How does a small helical protein grip loops in which oily side chains sit beside acidic ones? It has to cover the hydrophobic groups while leaving the charges access to water or a partner. That is the problem posed by this site on a DUF2513 domain-containing protein from Pseudomonadaceae.

Target: MDLQIDDFYKDAAGGLLMLYQAFPRKVSLYVEDLIGREEPDEFGLPSKRHQGCLGALLWLAEEGYLRYESTIHFQALDQAVLTEKGFVRLSRAVPGQIADDLSLPPSVLRIQASLAHQLREALKRANSERIAQLARLMFESQSGAPQHPSLHGQAT

Starting binder: NSNSEEQKKAEKLKEYLRSKGVPVEGVNSLFDAMLVAKEAAKNDEEIKKKAKQLSAEWMAEEQ

Backbone model:
């Protein structure tokens, strides 16, 4: 079990979904909206948990899932929006997902099968394993930088 | 998308830390510079006062 990796997936998922809901509108993506408000220390520095969340959002930007114009102190990415890559990947159906209620209209079934919907449901239930599973599915087959060391020499 | 104002603040803090003999090699952001300052502040009240003063000033500017 690796609590830092679970937090990474949760934070990345939360950030992506906030931007998905706003897409294509640019918004200020605040760390406190993802992990809750906390007091900075006497030097104005955020906690390690806050640092990790901001780092996850910056990583999403570096990997091409979102764009932003600037940071707001240590609190937010300003003017953030999903890229086409981020939006399209969140919109696609989760492989092997089987609907719970096949009597629903086809349009509803498509939305429920989407990665964005499944990830939102996993976040609501605090299902860390499912969140990580869905996030890894999102990050597979990236056109950008590799996700792990074995890809650095091959992804170019 | 870089934040050039934050880079200016980072460089000012690094310059101050350097003047106090605190190593800043490899420090590339305001956040990391303030982490270094916080550590140095444990054993240096002058650094502590200065770092807290700068933090307060900069937070007031970021409205």
């Amino acid at each position: 079990m690796d609590l830092q990796i679970d937090d990474f997936y949760k934070d990345a998922a939360g950030g992506l979904l906030m931007l998905y809901q706003a897409f294509p509108r640019k918004v200020s993506l605040y760390v406190e909206d993802l992990i809750g408000r906390e007091e900075p220390d006497e030097f104005g520095l955020p906690s390690k948990r806050h640092q990790g969340c901001l780092g996850a959002l910056l990583w999403l930007a570096e990997e091409g899932y979102l764009r932003y114009e600037s940071t707001i102190h240590f609190q937010a990415l300003d003017q953030a929006v999903l890229t086409e890559k981020g939006f399209v990947r969140l919109s696609r159906a989760v492989p092997g997902q089987i609907a719970d209620d096949l009597s629903l209209p086809p349009s509803v079934l498509r939305i429920q099968a989407s990665l964005a919907h499944q990830l939102r449901e996993a976040l609501k239930r605090a299902n860390s394993e499912r969140i990580a599973q869905l996030a890894r599915l999102m990050f597979e087959s990236q056109s950008g930088a590799p996700q792990h060391p074995s890809l650095h020499g091959q992804a170019t | 998308n870089s934040n050039s104002e934050e880079q200016k603040k980072a460089e000012k803090l690094k310059e101050y830390l350097r003047s106090k003999g605190v190593p800043v090699e490899g420090v590339n952001s305001l956040f990391d510079a303030m982490l270094v300052a916080k550590e140095a502040a444990k054993n240096d009240e002058e650094i502590k006062k200065k770092a807290k003063q700068l933090s307060a000033e900069w937070m007031a500017e970021e409205q």

All structures and binding effects here are computed rather than measured, and may be mistaken.

At the start, the binder's second and third helices surround the target loop from D41 to P46 and reach target H73 and F74, while its first helix touches target T71. Each variant is compared with the reference, the best design so far, and its mutations carry forward only after a predicted gain. Mutated positions always belong to the binder.

## Positions 1, 51 and 55

What happens with N to R at position 1, A to L at 51 and S to D at 55? The result is a predicted loss, with no reliable bound structure. Binder N1 had no steady contact, but A51 and S55 lay against target F43, with S55 hydrogen-bonding to its backbone. Crowding or added charge there could be responsible.

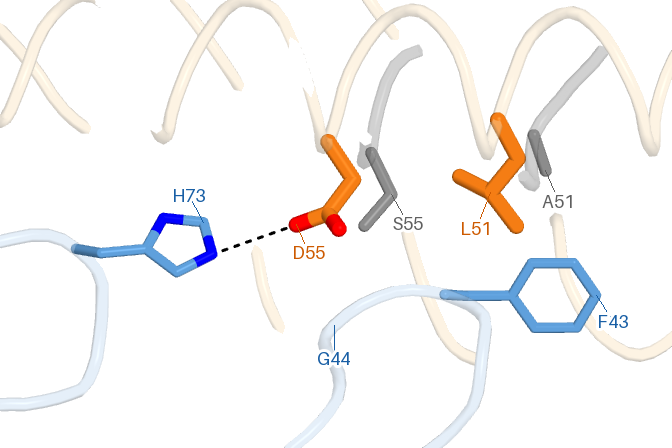
S to D at 55 and A to L at 51 near target F43, G44 and H73, with old side chains gray, new ones orange and target residues blue. In every panel, a dashed line is a polar contact in that particular model; a bond that most other predictions lack is treated as absent in the text.

## Positions 48 and 51

How about K to R at position 48 with A to G at 51? This is expected to hurt, and the binder's placement becomes uncertain. Both original residues touched target F43, and the lysine paired with target E42. Glycine may remove packing and loosen the third helix.

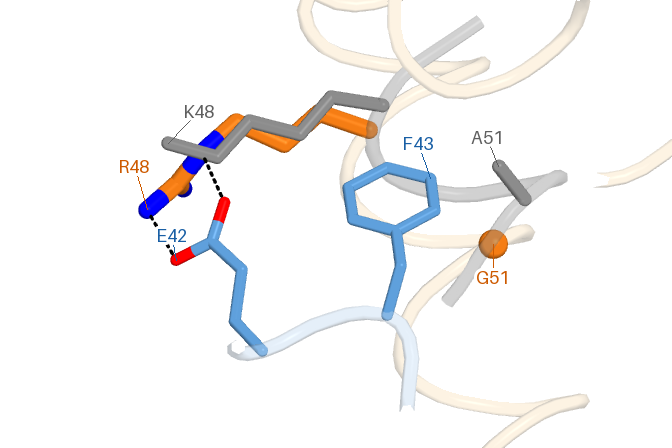
K to R at 48 and A to G at 51 beside target E42 and F43.

## Positions 2, 31 and 62

What follows from S to R at position 2, F to M at 31 and E to T at 62? A predicted gain makes this the reference. Where serine had no steady partner, arginine lies against target Y68 and E69 and hydrogen-bonds to the Y68 backbone. Methionine keeps the phenylalanine's contacts with target P46, Q51 and F74 but drops L45, and threonine still meets target H73. Arginine's reach is a plausible cause, though it is not isolated.

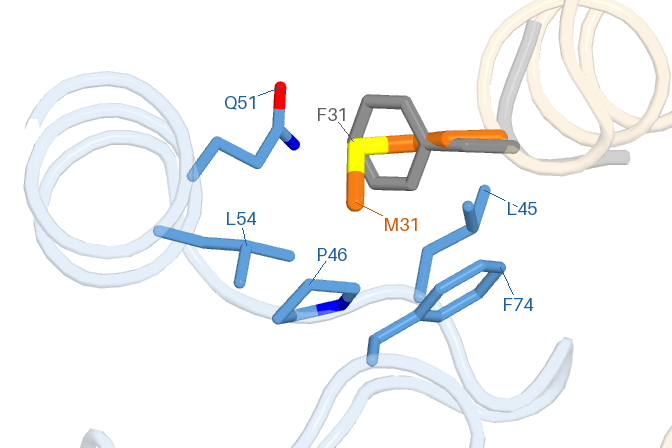
F to M at 31 among target L45, P46, Q51 and F74.

## Positions 6 and 55

Do E to T at position 6 and S to W at 55 help or hurt? They are expected to hurt. Threonine loses the glutamate's hydrogen bond to target T71. Tryptophan spreads over target G44, L45, P46 and F74, trading a backbone hydrogen bond at F43 for one at G44, while binder K52 loses its salt bridge. The added packing apparently cannot repay these losses.

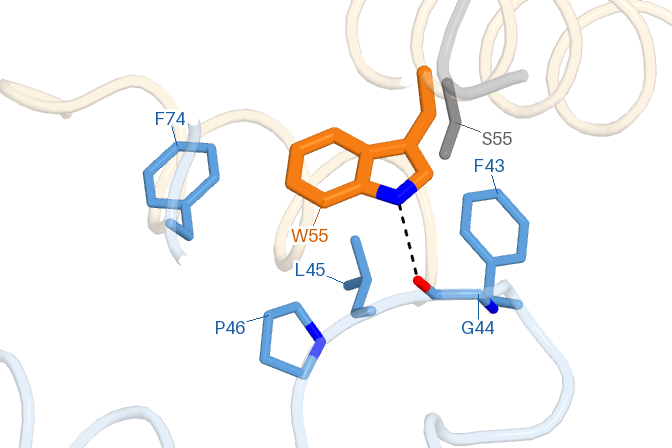
S to W at 55 with target F43 through P46 and F74.

## Positions 50 and 52

Where do K to R at position 50 and K to I at 52 lead? They bring a predicted gain, and both are kept. Position 50 has no steady target contact either way. Isoleucine gives up a salt bridge to target E42 but still rests on E42 and F43, and binder K48 now pairs with E42. Perhaps one lysine satisfies that acid, freeing position 52 for nonpolar packing.

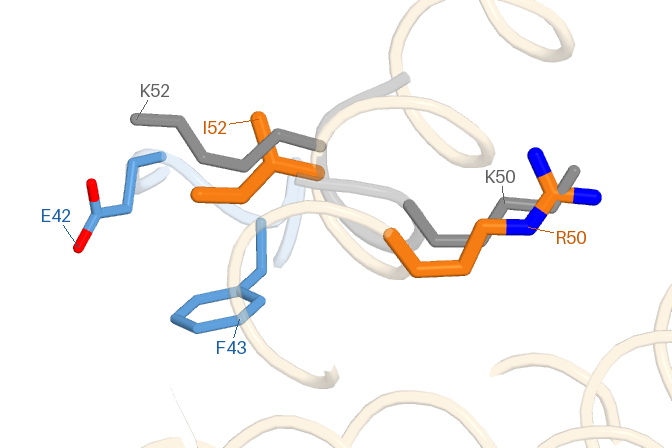
K to I at 52 and K to R at 50, with target E42 and F43.

## Positions 48 and 52

And K to R at position 48 with I to Q at 52? A loss is predicted. Arginine keeps the positive charge and the contact with target F43, yet loses the bridge to E42, suggesting that geometry matters. Glutamine touches the same residues as isoleucine, but with a more polar surface.

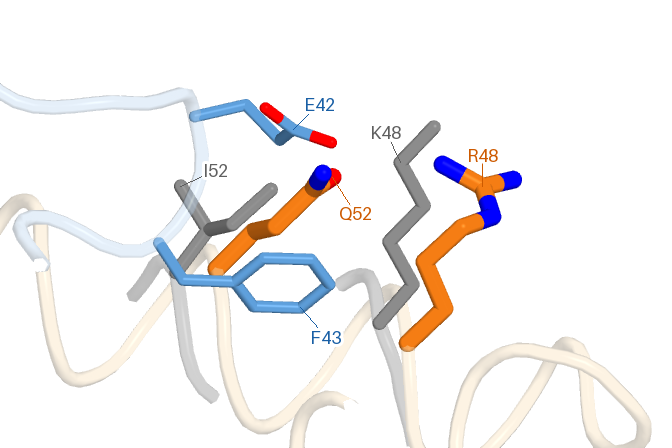
I to Q at 52 and K to R at 48 beside target E42 and F43.

## Positions 6 and 48

What do E to L at position 6 and K to E at 48 do? Together they are expected to hurt. Leucine exchanges the hydrogen bond to target T71 for packing against T71, H73 and F74. At 48, an acid now faces target E42, probably turning attraction into repulsion.

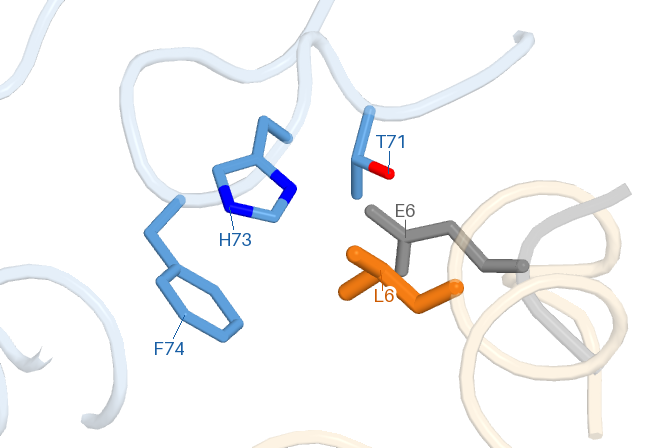
E to L at 6 near target T71, H73 and F74.

## Positions 34 and 38

How does the second helix take M to W at position 34 and K to L at 38? The predicted loss is large, and no dependable binding arrangement emerges. Both original residues covered target F43 and L45, and the lysine paired with target D41. Leucine cannot replace that charge, and tryptophan may be too bulky.

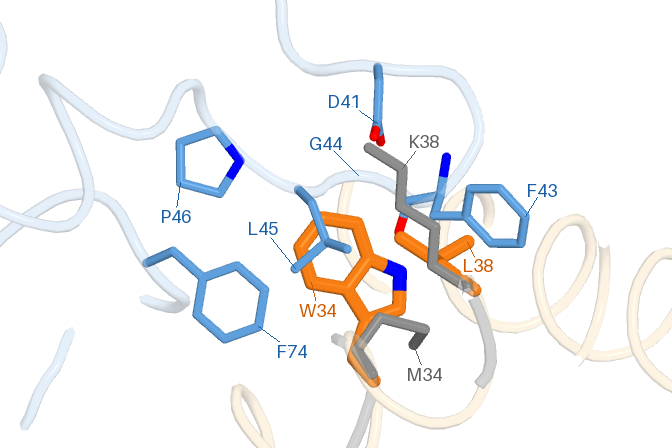
K to L at 38 and M to W at 34, overlaid on the reference pose near target D41, F43 and L45.

## Positions 6, 30 and 51

What of E to H at position 6, L to M at 30 and A to L at 51? These give a predicted loss. Histidine only grazes target T71, losing the hydrogen bond, while methionine still meets target F74. Leucine touches target F43, but binder M34 and A41 lose that ring and K48 loses its bridge, as though the larger residue displaced its neighbors.

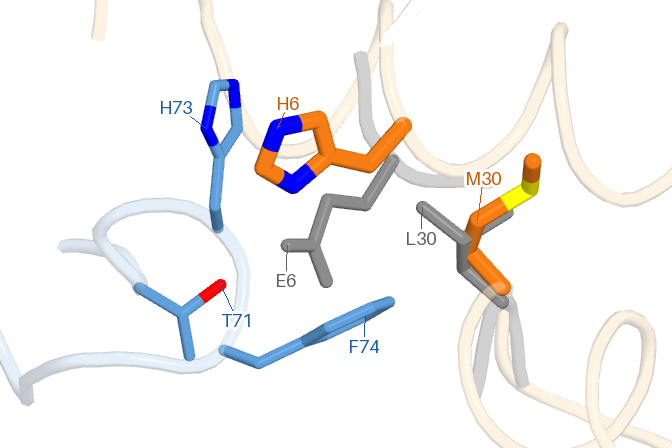
E to H at 6 and L to M at 30 near target T71, H73 and F74.

## Positions 2, 30 and 52

Which way do R to Q at position 2, L to Y at 30 and I to K at 52 move things? They move toward weaker predicted binding. Position 2 shifts from target Y68 and E69 to S70, and tyrosine stays on target F74. Lysine regains its bridge to target E42, which does not rescue the combination.

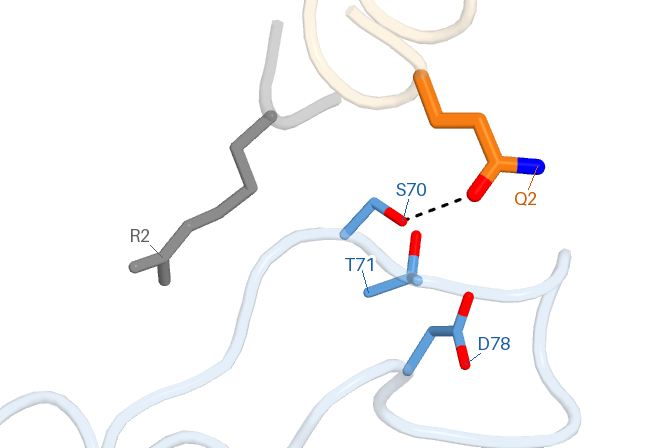
R to Q at 2 near target S70, T71 and D78, with the old binder overlaid on the new pose.

## Positions 52 and 59

What comes of I to Y at position 52 and M to N at 59? A large loss is predicted. Tyrosine retains contact with target E42 and F43, but the shorter, polar asparagine lets go of target H73. Binder E6 also loses its hydrogen bond, and binder M34 and A41 leave F43, suggesting a wider shift in fit.

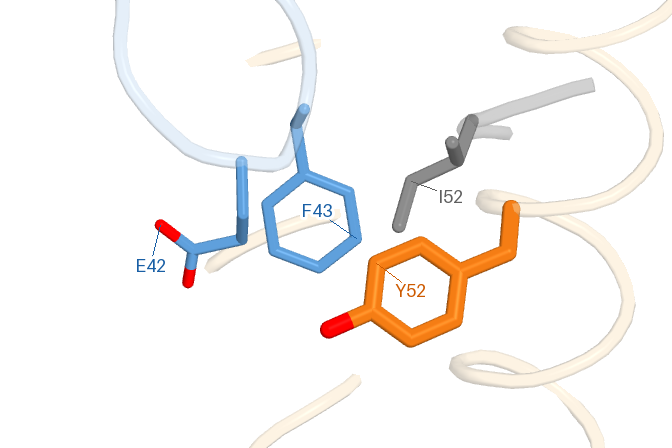
I to Y at 52 beside target E42 and F43.

## Positions 2, 6 and 35

How do R to L at position 2, E to I at 6 and L to A at 35 fare? They are expected to hurt badly. The first two give up packing on target Y68 and E69 and the hydrogen bond to T71. Alanine merely brushes target L45, where leucine reached both L45 and Q51. Three weakened contacts plausibly add up.

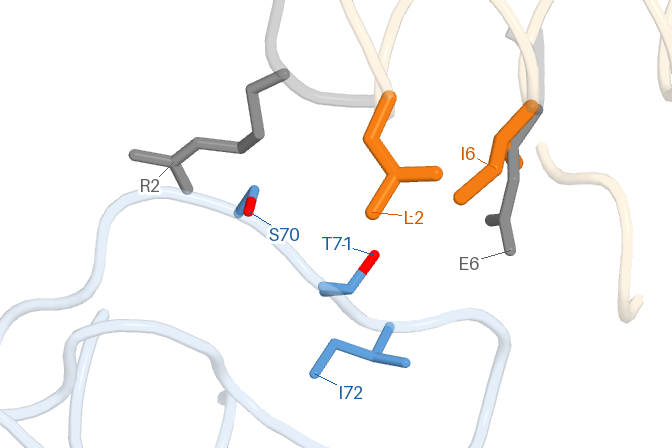
R to L at 2 and E to I at 6 near target S70, T71 and I72, with the old binder overlaid on the new pose.

## Positions 1, 3 and 55

What about N to L at position 1, N to K at 3 and S to P at 55? This variant is a predicted loss. The asparagines' faint contacts with the target strand from Y68 to T71 disappear. Proline cannot donate serine's hydrogen bond to the target F43 backbone, and may distort the third helix.

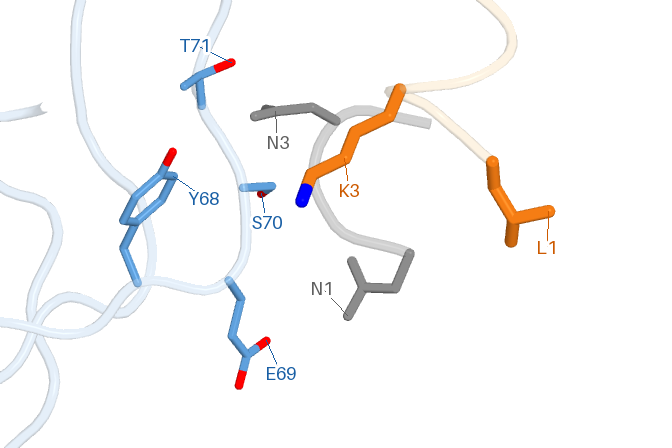
N to K at 3 and N to L at 1, with target Y68 through T71.

## Positions 35 and 56

What is the effect of L to I at position 35 and A to K at 56? Predicted binding is essentially unchanged, so the reference stays. Isoleucine keeps target L45 but drops Q51, hinting that the latter contact is dispensable. Position 56 has no steady partner before or after.

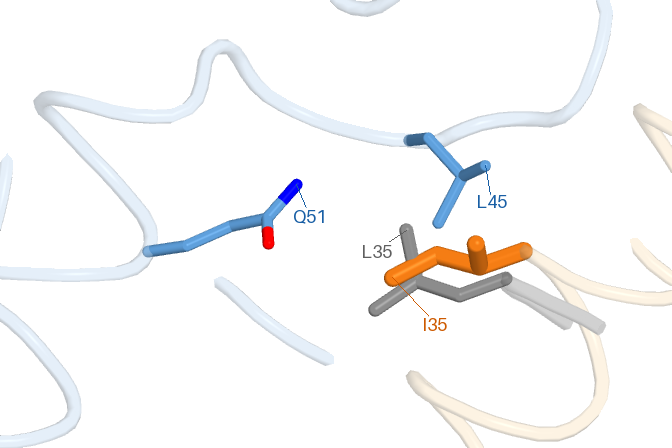
L to I at 35 beside target L45 and Q51.

## Positions 2, 6 and 38

Where do R to V at position 2, E to T at 6 and K to V at 38 leave the binder? It suffers a large predicted loss and cannot be placed reliably. The old side chains reached target Y68 and E69, T71, and D41, F43 and L45, respectively. Short, branched replacements probably cannot span those gaps, and they suit helices less well.

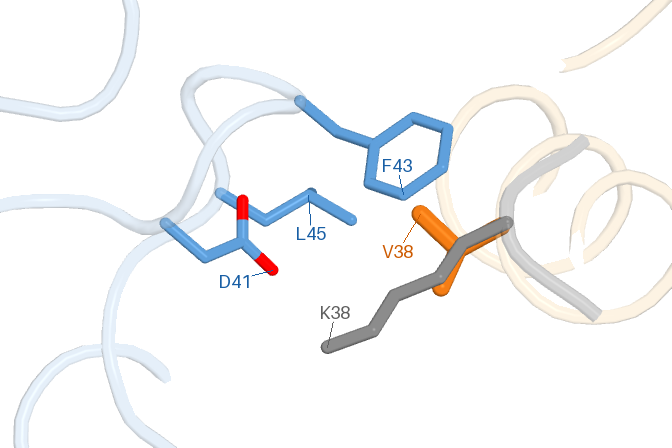
K to V at 38, overlaid on the reference pose near target D41, F43 and L45.

## Positions 2 and 30

And R to L at position 2 with L to G at 30? The pair is expected to hurt. Leucine leaves target Y68 and E69 and only skims T71. Glycine, lacking a side chain, scarcely reaches target F74, likely leaving that ring less covered.

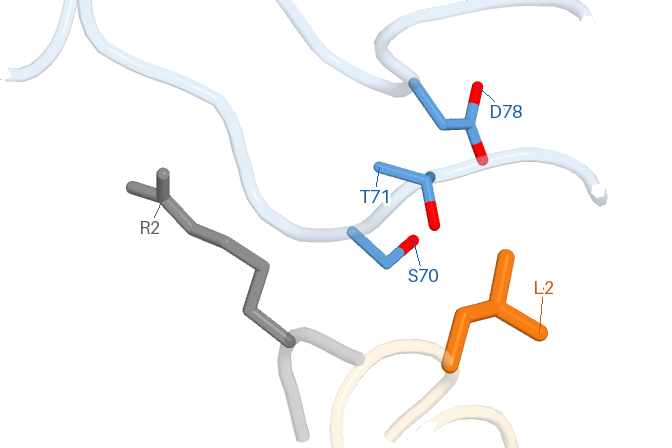
R to L at 2 near target S70, T71 and D78, with the old binder overlaid on the new pose.

## Positions 6, 51 and 52

What results from E to S at position 6, A to I at 51 and I to K at 52? The prediction is a loss. Serine appears too short to keep the hydrogen bond to target T71. Isoleucine meets target F43 as alanine did, but binder M34 slips off that ring. Again, a restored bridge from 52 to target E42 is not enough.

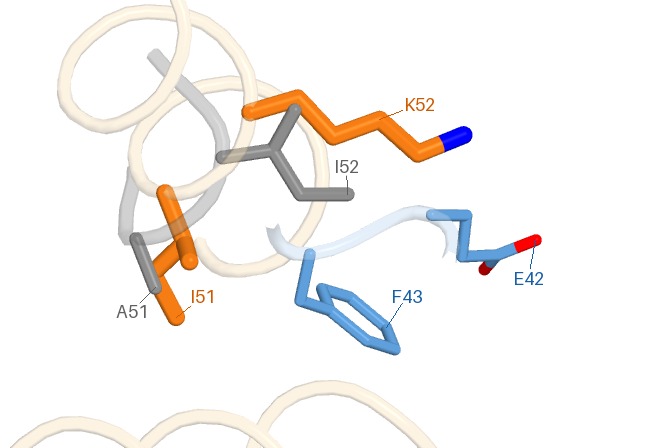
I to K at 52 and A to I at 51 beside target E42 and F43.

## Positions 9 and 55

How do K to Y at position 9 and S to Y at 55 turn out? They are expected to help, and both enter the reference. Position 9 makes no steady target contact either way. At 55, tyrosine trades serine's backbone hydrogen bond for packing against target F43 and G44. Meanwhile binder R2 gains target I72 and a salt bridge to D78, and binder N3 hydrogen-bonds to the target E69 backbone. Both the ring and these first-helix contacts may contribute.

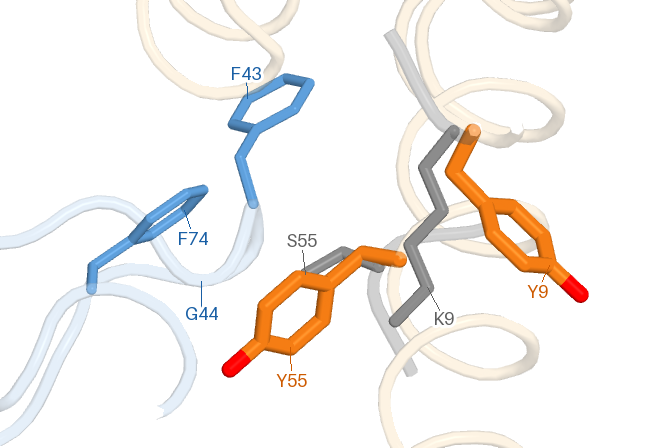
S to Y at 55 and K to Y at 9, with target F43, G44 and F74.

## Positions 58 and 62

What happens with W to L at position 58 and T to L at 62? A predicted loss follows. Tryptophan covered target H73 and F74, whereas leucine hardly reaches H73. Threonine's hydrogen bond to H73 disappears, as does the bridge from binder R2 to target D78. Hydrophobicity alone seems a poor substitute for a broad ring and a hydroxyl.

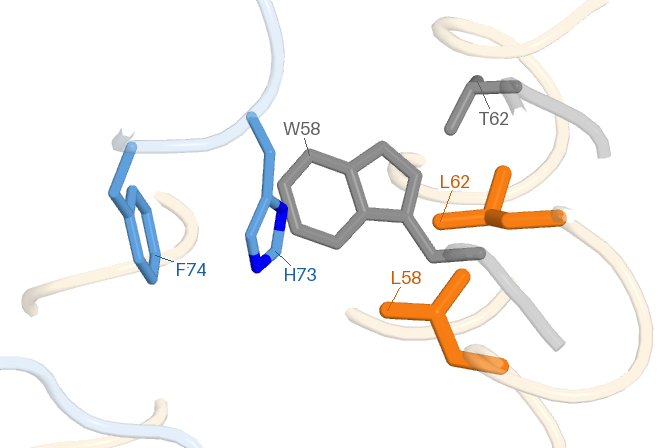
W to L at 58 and T to L at 62 beside target H73 and F74.

## What the target wants

The best design is the variant that adds tyrosines at 9 and 55, a large predicted gain over the start with a confidently modelled interface.

Final binder: NRNSEEQKYAEKLKEYLRSKGVPVEGVNSLMDAMLVAKEAAKNDEEIKKRAIQLYAEWMAETQ

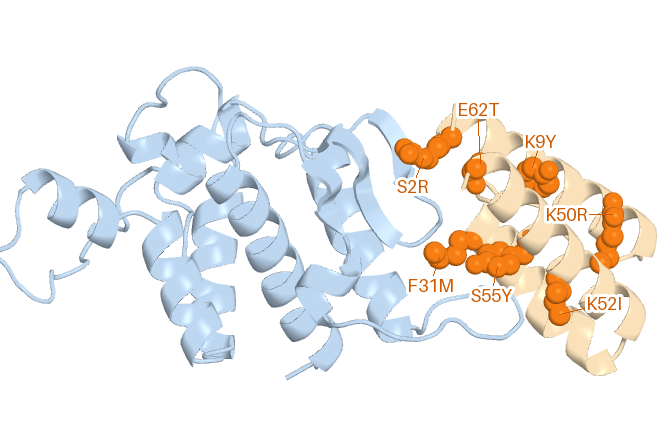
The final complex, with the target pale blue, the binder pale orange and side chains that differ from the start as orange spheres.

The predictions favor a close nonpolar collar around target F43 and L45: binder M34, leucine or isoleucine at 35, small alanines at 41 and 51, I52 and Y55. At its rim, they favor lysines at 38 and 48, whose carbon chains cover F43 while their tips pair with target D41 and E42.

Around target H73 and F74, they favor hydrophobic cover from binder L30, M31, W58 and M59, with a hydroxyl at 62. Along the target's strands, they favor long polar side chains, with binder R2 reaching D78 and binder E6 bonding to T71.

Because mutations come in groups, these individual preferences are inferences. The predictions argue against removing the lysine at 38, placing an acid at 48, resizing 51, putting glycine or proline in the contacting helices, and shortening the side chains that reach the target.